The binder covered a surface made of exposed β-strands, a neighbouring helix and nearby loops on a peptidase A2 domain-containing protein from Methanosarcinales. Nothing was measured in a lab: the structures and the effect of every mutation were computed predictions.

Target sequence: MGVVYRPIVKVGLIDANGDLFELSMLVDSGADISIFSKRIGDIMWVDVEQGDEKIFRGIVGELIAYVHSIQMLINGRKVETRVAFAISEVPNLLGRLDVFDVFEICFTKGEDFCFSD

Starting binder, 80 residues: MKYVRIEVLVDDESLIEEMKDRVYEALEGYDYDELFFKISGRTVLVGFRGDDNIPVDEVIRIVERYGRVLRVKVEDEPPN

Backbone model:
Amino acid sequence: MGVVYRPIVKVGLIDANGDLFELSMLVDSGADISIFSKRIGDIMWVDVEQGDEKIFRGIVGELIAYVHSIQMLINGRKVETRVAFAISEVPNLLGRLDVFDVFEICFTKGEDFCFSD
Amino acid sequence: MKYVRIEVLVDDESLIEEMKDRVYEALEGYDYDELFFKISGRTVLVGFRGDDNIPVDEVIRIVERYGRVLRVKVEDEPPN
């Protein structure tokens, strides 16, 4: 049995009313785009199905989500980020699109990681 | 799995960062897959999801140090 490392970061999301929504997200460098569970979209009052439909196909089936552009706040920087809101309850994952191009994501031994410009 | 939501009216906006720090500390070492804070003025919604041993009562006691708890919801959920 091996050790599983889970890089989790604090990410700010800014809703249309300007309210701050801070969320712990699992960093997934294998994910092309960040994805949020249905409950996160509901809490942020996102009109989820008005976004561009994206279907993620995996071993156990399909995940339907909708792409929106939102403002993220990471390390004190606001970044316009394209993300997917699922219509089901799934883990919240921080992916590459509009994130890895803005920040250098590094992993150190153990569970530590960092953002750098 | 448990999904917990706690709505708290924090005594002052300046206390919110300290409150968040204490909640993160209380959850350290537990296996959770969701943790968020929605902040609207002095009103904060604390949400988290984790296995059945996640320390719900401790988190409630923490947020009570910083304000008045308005609502607590605890729901059982299947694994992802």
């Amino acid at each position: 049995m091996g050790v599983v490392y889970r890089p989790i970061v604090k990410v700010g999301l800014i809703d249309a009313n300007g309210d701050l929504f801070e969320l712990s997200m699992l960093v997934d460098s294998g994910a092309d785009i960040s994805i949020f569970s249905k409950r996160i979209g509901d809490i942020m009052w996102v009109d989820v199905e008005q976004g561009d439909e994206k279907i993620f196909r995996g071993i156990v089936g399909e995940l339907i989500a909708y792409v929106h552009s939102i403002q993220m706040l990471i390390n004190g920087r606001k970044v316009e980020t394209r993300v997917a809101f699922a219509i089901s309850e799934v883990p919240n994952l921080l992916g590459r699109l509009d994130v890895f191009d803005v920040f250098e994501i590094c992993f150190t031994k153990g569970e530590d990681f960092c953002f750098s410009d | 799995m448990k999904y917990v939501r706690i709505e708290v009216l924090v005594d002052d906006e300046s206390l919110i960062e300290e409150m968040k720090d204490r909640v993160y500390e209380a959850l350290e070492g537990y296996d959770y897959d969701e943790l968020f804070f929605k902040i609207s003025g002095r009103t904060v919604l604390v949400g988290f999801r984790g296995d059945d041993n996640i320390p719900v009562d401790e988190v409630i006691r923490i947020v009570e140090r910083y304000g008045r708890v308005l609502r607590v919801k605890v729901e059982d959920e299947p694994p992802n």

The binder's second strand paired with a target strand, its L35, F37 and I39 making backbone hydrogen bonds to target S24, E22 and L20 respectively. Alongside lay a hydrophobic patch that included target F21, L23 and I43, with the target's charged K10, E22 and R39 around it. Each round mutated the incumbent, the best design up to that point.

## Round 1: I39R/R65E

Binder I39 shared a backbone hydrogen bond with target L20, while R65, on the binder's second helix, had no lasting contact. Computed binding was about level, and the starting design remained the incumbent. The new arginine kept the backbone bond and E65 stayed clear of the target, suggesting that neither original side chain was essential.

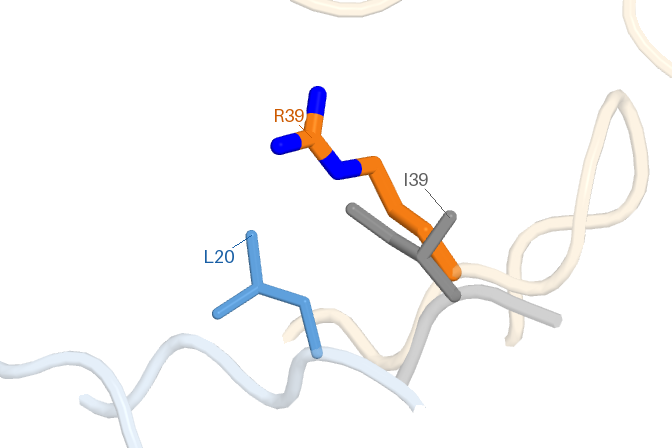
I39R beside target L20, with the old side chain gray, the new one orange and the target's residues blue. Here and below, any dashes link polar atoms that lie close in one sampled model; the text follows the consensus of the predictions, so the two can differ.

## Round 2: K38I/N80S

K38, on the binder's pairing strand, lay against target F21 and hydrogen-bonded to the backbone of target I43; the terminal N80 only grazed target P91. The predicted effect was strongly negative, and the binder could no longer be placed reliably. Isoleucine's side chain cannot donate a hydrogen bond, making K38I the likelier cause, though it was not tested alone.

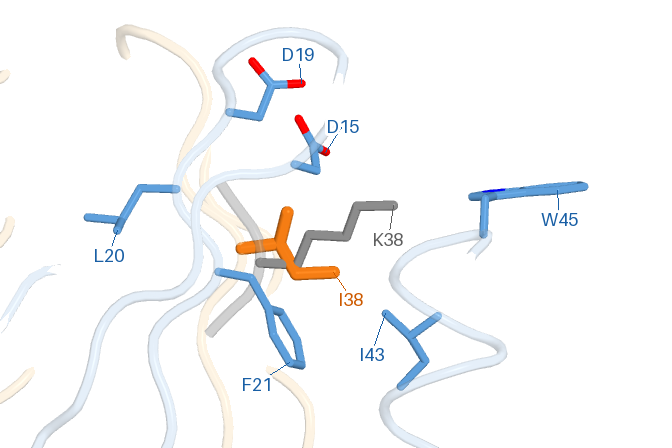
K38I among target residues including F21, I43 and W45.

## Round 3: F36V/K38E

Binder F36 rested on target F21, L23 and I43, and K38 reached the same patch. Computed binding went down sharply, leaving no dependable model of the complex. Valine probably filled too little of the hydrophobic surface, and glutamate is a poor partner for a backbone carbonyl, but their shares could not be separated.

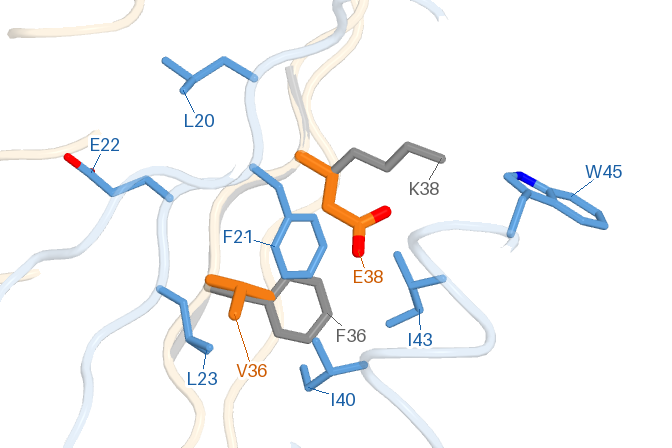
F36V/K38E laid onto the earlier design's pose, near target F21, L23 and I43.

## Round 4: Y24E/E34M

Y24, on the binder's first helix, leaned on target K10. E34, early in the pairing strand, lay against target R39 in a salt bridge and hydrogen-bonded to target N92. The pair had a large negative predicted effect, and the binder's position became uncertain. Losing either the aromatic surface or the glutamate's polar bonds might have been responsible.

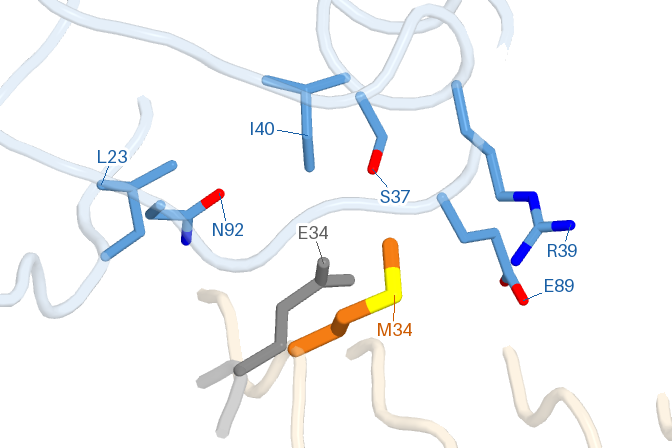
E34M with target residues including S37, R39 and N92.

## Round 5: Y3V/E77Q

Both binder residues met target R39: Y3 by packing from the first strand, E77 through a salt bridge from the fourth. Computed binding went down. V3 made no stable contact, Q77 merely brushed the arginine, and binder R5 now sat near that like charge. Together the mutations seemed to deprive target R39 of both an aromatic face and a countercharge.

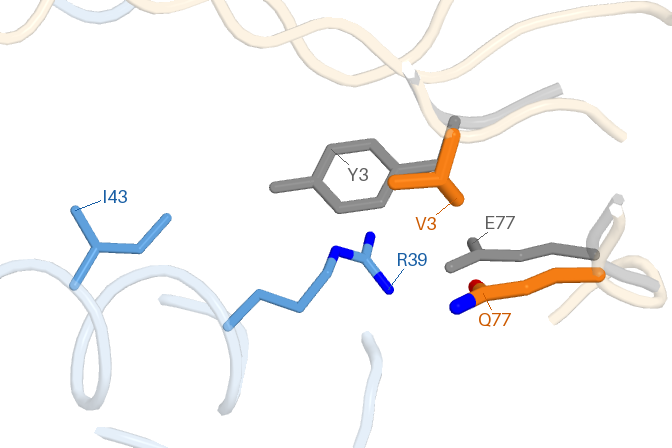
Y3V/E77Q next to target R39 and I43.

## Round 6: K38R/R71S

Binder K38 touched target F21 and bonded to the I43 backbone, whereas R71, on the binder's fourth strand, had no regular partner on the target. Computed binding went up by a large margin, and this variant became the incumbent. R38 kept the hydrogen bond while packing against target F21, I43 and W45, and binder F36 gained target I40. Arginine's broad, flat guanidinium group probably suited this partly aromatic site, although a contribution from R71S, still out of contact, could not be excluded.

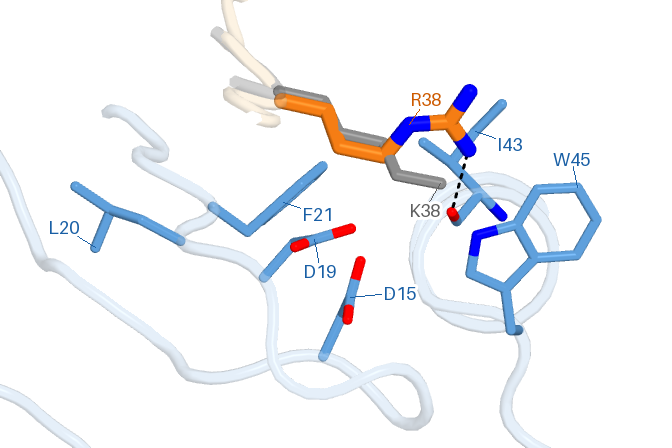
K38R with target D19, F21, I43 and W45 nearby.

## Round 7: K20N

From the binder's first helix, K20 lay along target E22 and formed a salt bridge with it. The predicted effect was large and negative. N20 still hydrogen-bonded to that glutamate, and binder D21 picked up a salt bridge to target K10, but binder L35 lost its backbone bond and F36 left target F21 and L23. The long, charged lysine may have helped keep the strand seated.

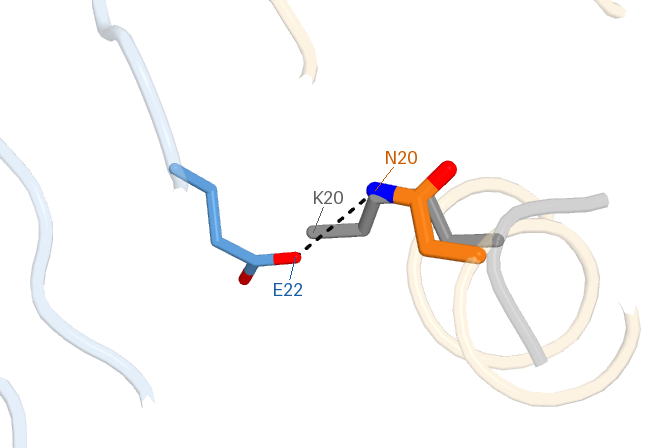
K20N opposite target E22.

## Round 8: I39G

The only steady contact of binder I39 was its backbone bond to target L20. Computed binding fell steeply, and no trustworthy arrangement emerged. Glycine can make the same bond, but it is flexible and a poor strand former. Since arginine had been tolerated here, the position probably needed a side chain to hold the strand's shape.

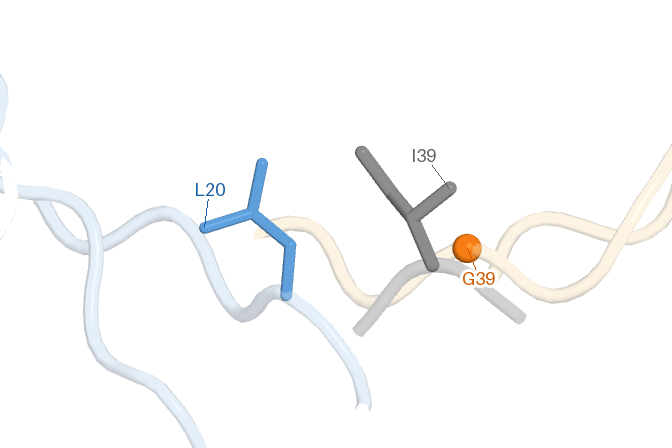
I39G alongside target L20.

## Round 9: L45F

In the incumbent, L45 on the binder's third strand touched target I43. Phenylalanine there had a strongly negative predicted effect. F45 made no consistent contact and binder F36 lost target I40, although R38 gained a salt bridge to target D19. The bulkier ring may have fitted poorly in the space beside the target helix.

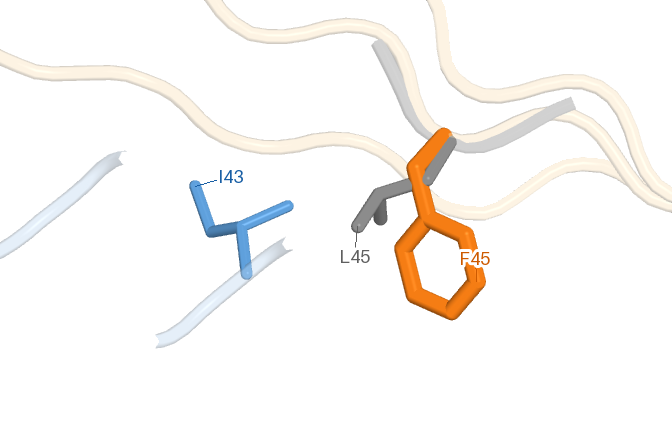
L45F near target I43.

## Round 10: F37I

Binder F37 paired through its backbone with target E22. Computed binding dropped a long way. I37 preserved that bond, and the only contact lost was between binder R38 and target W45. The contacts did little to explain so large a fall; perhaps the ring supported the binder's own fold.

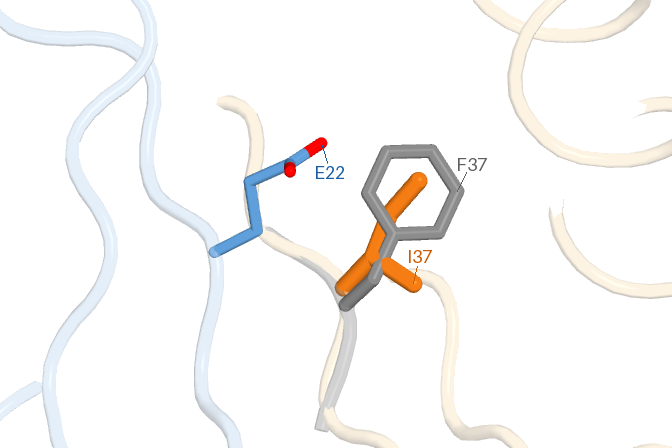
F37I across from target E22.

## Round 11: Y24R/I39V

Binder Y24 rested against target K10, and I39 was backbone-bonded to target L20. The predicted effect was heavily negative, with no credible placement of the binder. Valine generally suits strands, so suspicion fell more on putting a positive arginine beside the target's lysine, but neither mutation was isolated.

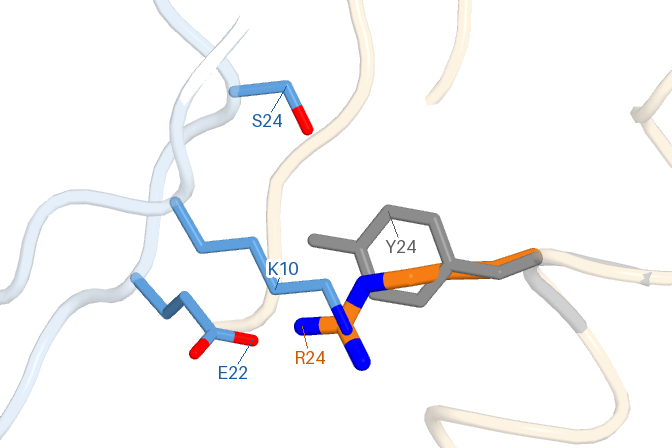
Y24R laid onto the earlier design's pose, with target K10, E22 and S24.

## Round 12: E34M/R38K

Binder E34 now bridged to target R39 and touched I40, while R38 contacted target F21, I43 and W45. Computed binding went far down. M34 lay against target R39 with no charge to offer, K38 touched only target D19 and F21, and binder F36 lost F21. This was consistent with arginine mattering at position 38, though the missing salt bridge may also have counted.

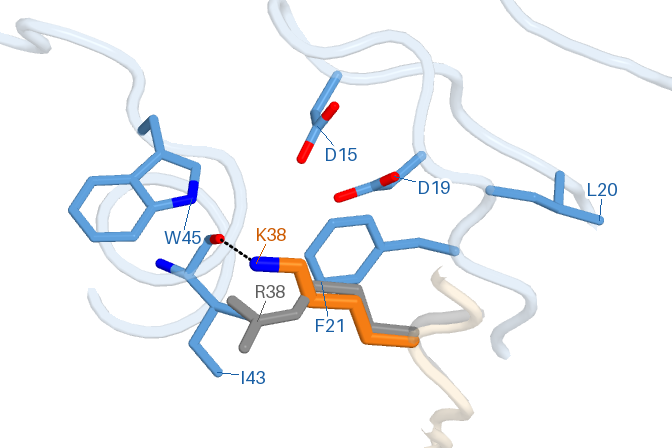
R38K amid target residues including D19, F21, I43 and W45.

## Round 13: Y3A

The ring of binder Y3 lay against target R39. Trimming it to alanine had a negative predicted effect. A3 had no lasting contact, and binder R5 again came close to the target arginine. With E77 unmutated this time, the result suggested that the tyrosine contributed in its own right.

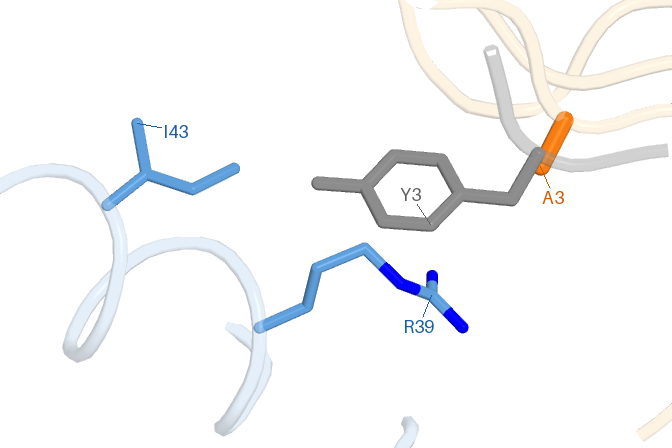
Y3A beside target R39 and I43.

## Round 14: R38P

Binder R38 nestled against target F21, I43 and W45 and donated a hydrogen bond to the I43 backbone. Computed binding plunged, and the complex could not be modelled with confidence. Proline removed the long side chain and, lacking a backbone NH, probably distorted the pairing strand too.

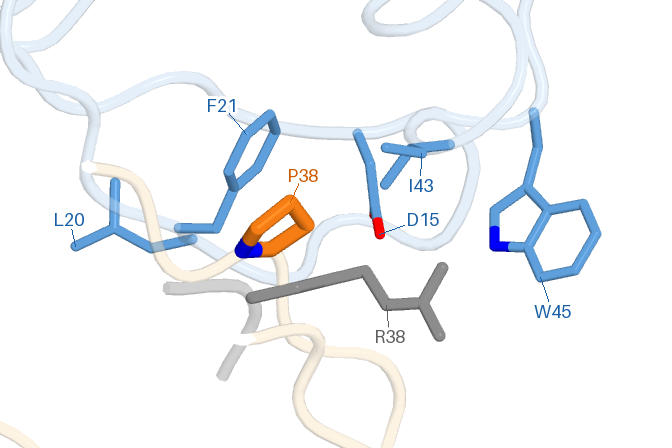
R38P with target residues including F21, I43 and W45.

## Round 15: R49E

R49, on the binder's third strand, sat close to the like charge of target R39. Reversing its charge gave a large negative predicted effect. E49 found no steady partner, binder E77 lost its salt bridge to that arginine, F36 lost target I40, and binder E34 came near the acidic target E89. R49 may have been organizing the binder's nearby acids, outweighing any repulsion.

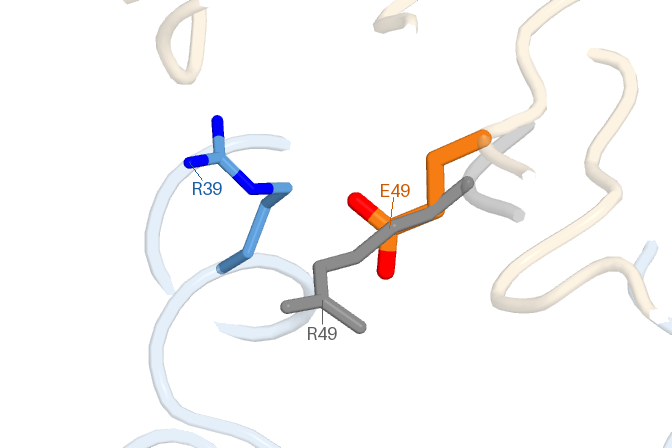
R49E close to target R39.

## Round 16: F36W

Binder F36 occupied the hydrophobic patch of target F21, L23, I40 and I43. Computed binding went up, making this variant the incumbent. W36 touched the same residues, and binder D21 gained a salt bridge to target K10. The larger indole ring likely covered the patch more fully.

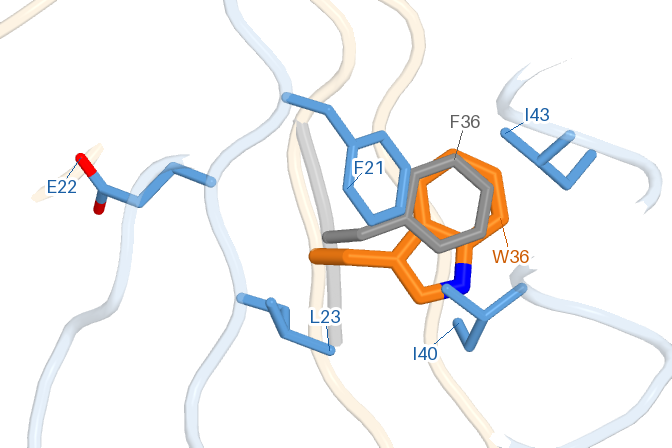
F36W against target F21, E22, L23, I40 and I43.

## Round 17: L35Y

Binder L35 made a backbone hydrogen bond to target S24. With tyrosine, the predicted effect was sharply negative. Y35 kept the bond and added packing against the serine, but binder D21 and Y24 lost target K10, and K20 no longer packed against target E22. The ring seemed to have pushed the binder's first helix away.

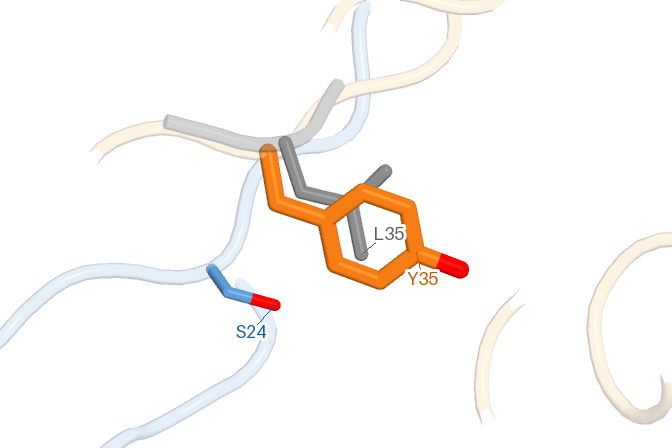
L35Y next to target S24.

## Round 18: Y3D

Binder Y3 still leaned on target R39. Aspartate in its place sent computed binding down. D3 formed a salt bridge with the arginine, but binder E77 lost its own, R5 drew near the same positive charge, and W36 lost target I40. Apparently one salt bridge had simply replaced another, at the cost of the aromatic packing.

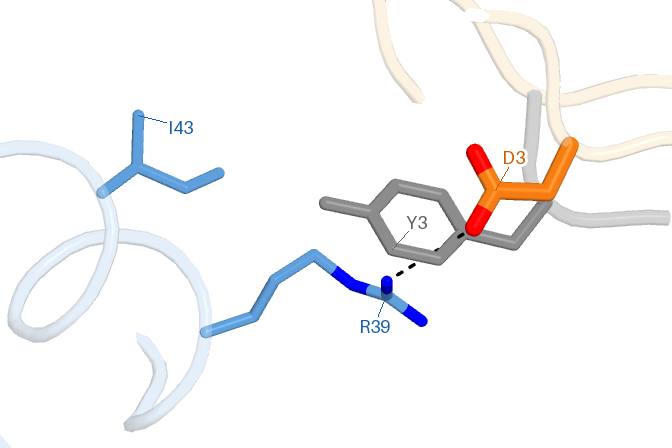
Y3D with target R39 and I43.

## Round 19: I39P/R49D

Binder I39 was paired with the backbone of target L20, and binder R49 lay near target R39. Computed binding went down greatly. The binder shifted: P39 touched target D19 in place of the L20 bond, D49 had no stable contact, and binder Y3 and K20 lost their partners. Proline probably broke the strand pairing, though round 15 suggested that an acid at position 49 could also do harm.

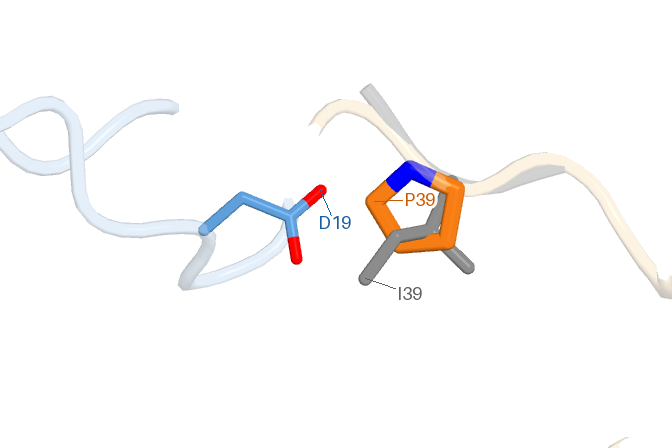
I39P near target D19, with the old binder laid onto the new pose.

## The resulting design and what the target favored

The best design was the incumbent from round 16, carrying F36W/K38R/R71S. Its computed binding was far above that of the starting design, and its interface, which also included a hydrogen bond from binder S40 to target D19, was predicted with confidence.

Final sequence: MKYVRIEVLVDDESLIEEMKDRVYEALEGYDYDELWFRISGRTVLVGFRGDDNIPVDEVIRIVERYGRVLSVKVEDEPPN

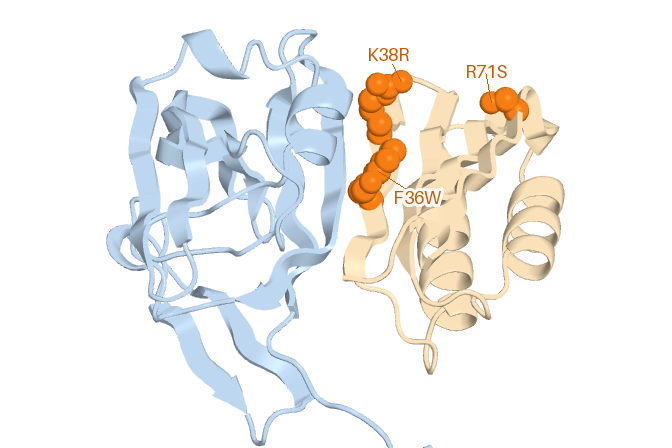
The whole final complex, with the target pale blue, the binder pale orange and side chains that differ from the start as orange spheres.

The predictions favored a regular binder strand, pairing through positions 35, 37 and 39 with target S24, E22 and L20. Between those positions, they preferred a large aromatic at 36, with tryptophan ahead of phenylalanine on the hydrophobic patch. The best designs also had arginine at 38, reaching target F21, W45 and the I43 backbone, and leucine at 45 beside the target helix.

Around that core, the favored pattern gave the target's charged residues both a countercharge and a surface to lie against: binder K20 for target E22, binder D21 and Y24 for target K10, and binder E34, E77 and Y3 for target R39.

The predictions argued against glycine or proline in the pairing strand, aromatic replacements for binder L35 or L45, and smaller side chains in place of Y3, K20 or F37. They also disfavored adding acids at binder positions 3 or 49, where an apparent charge match with target R39 cost an existing salt bridge.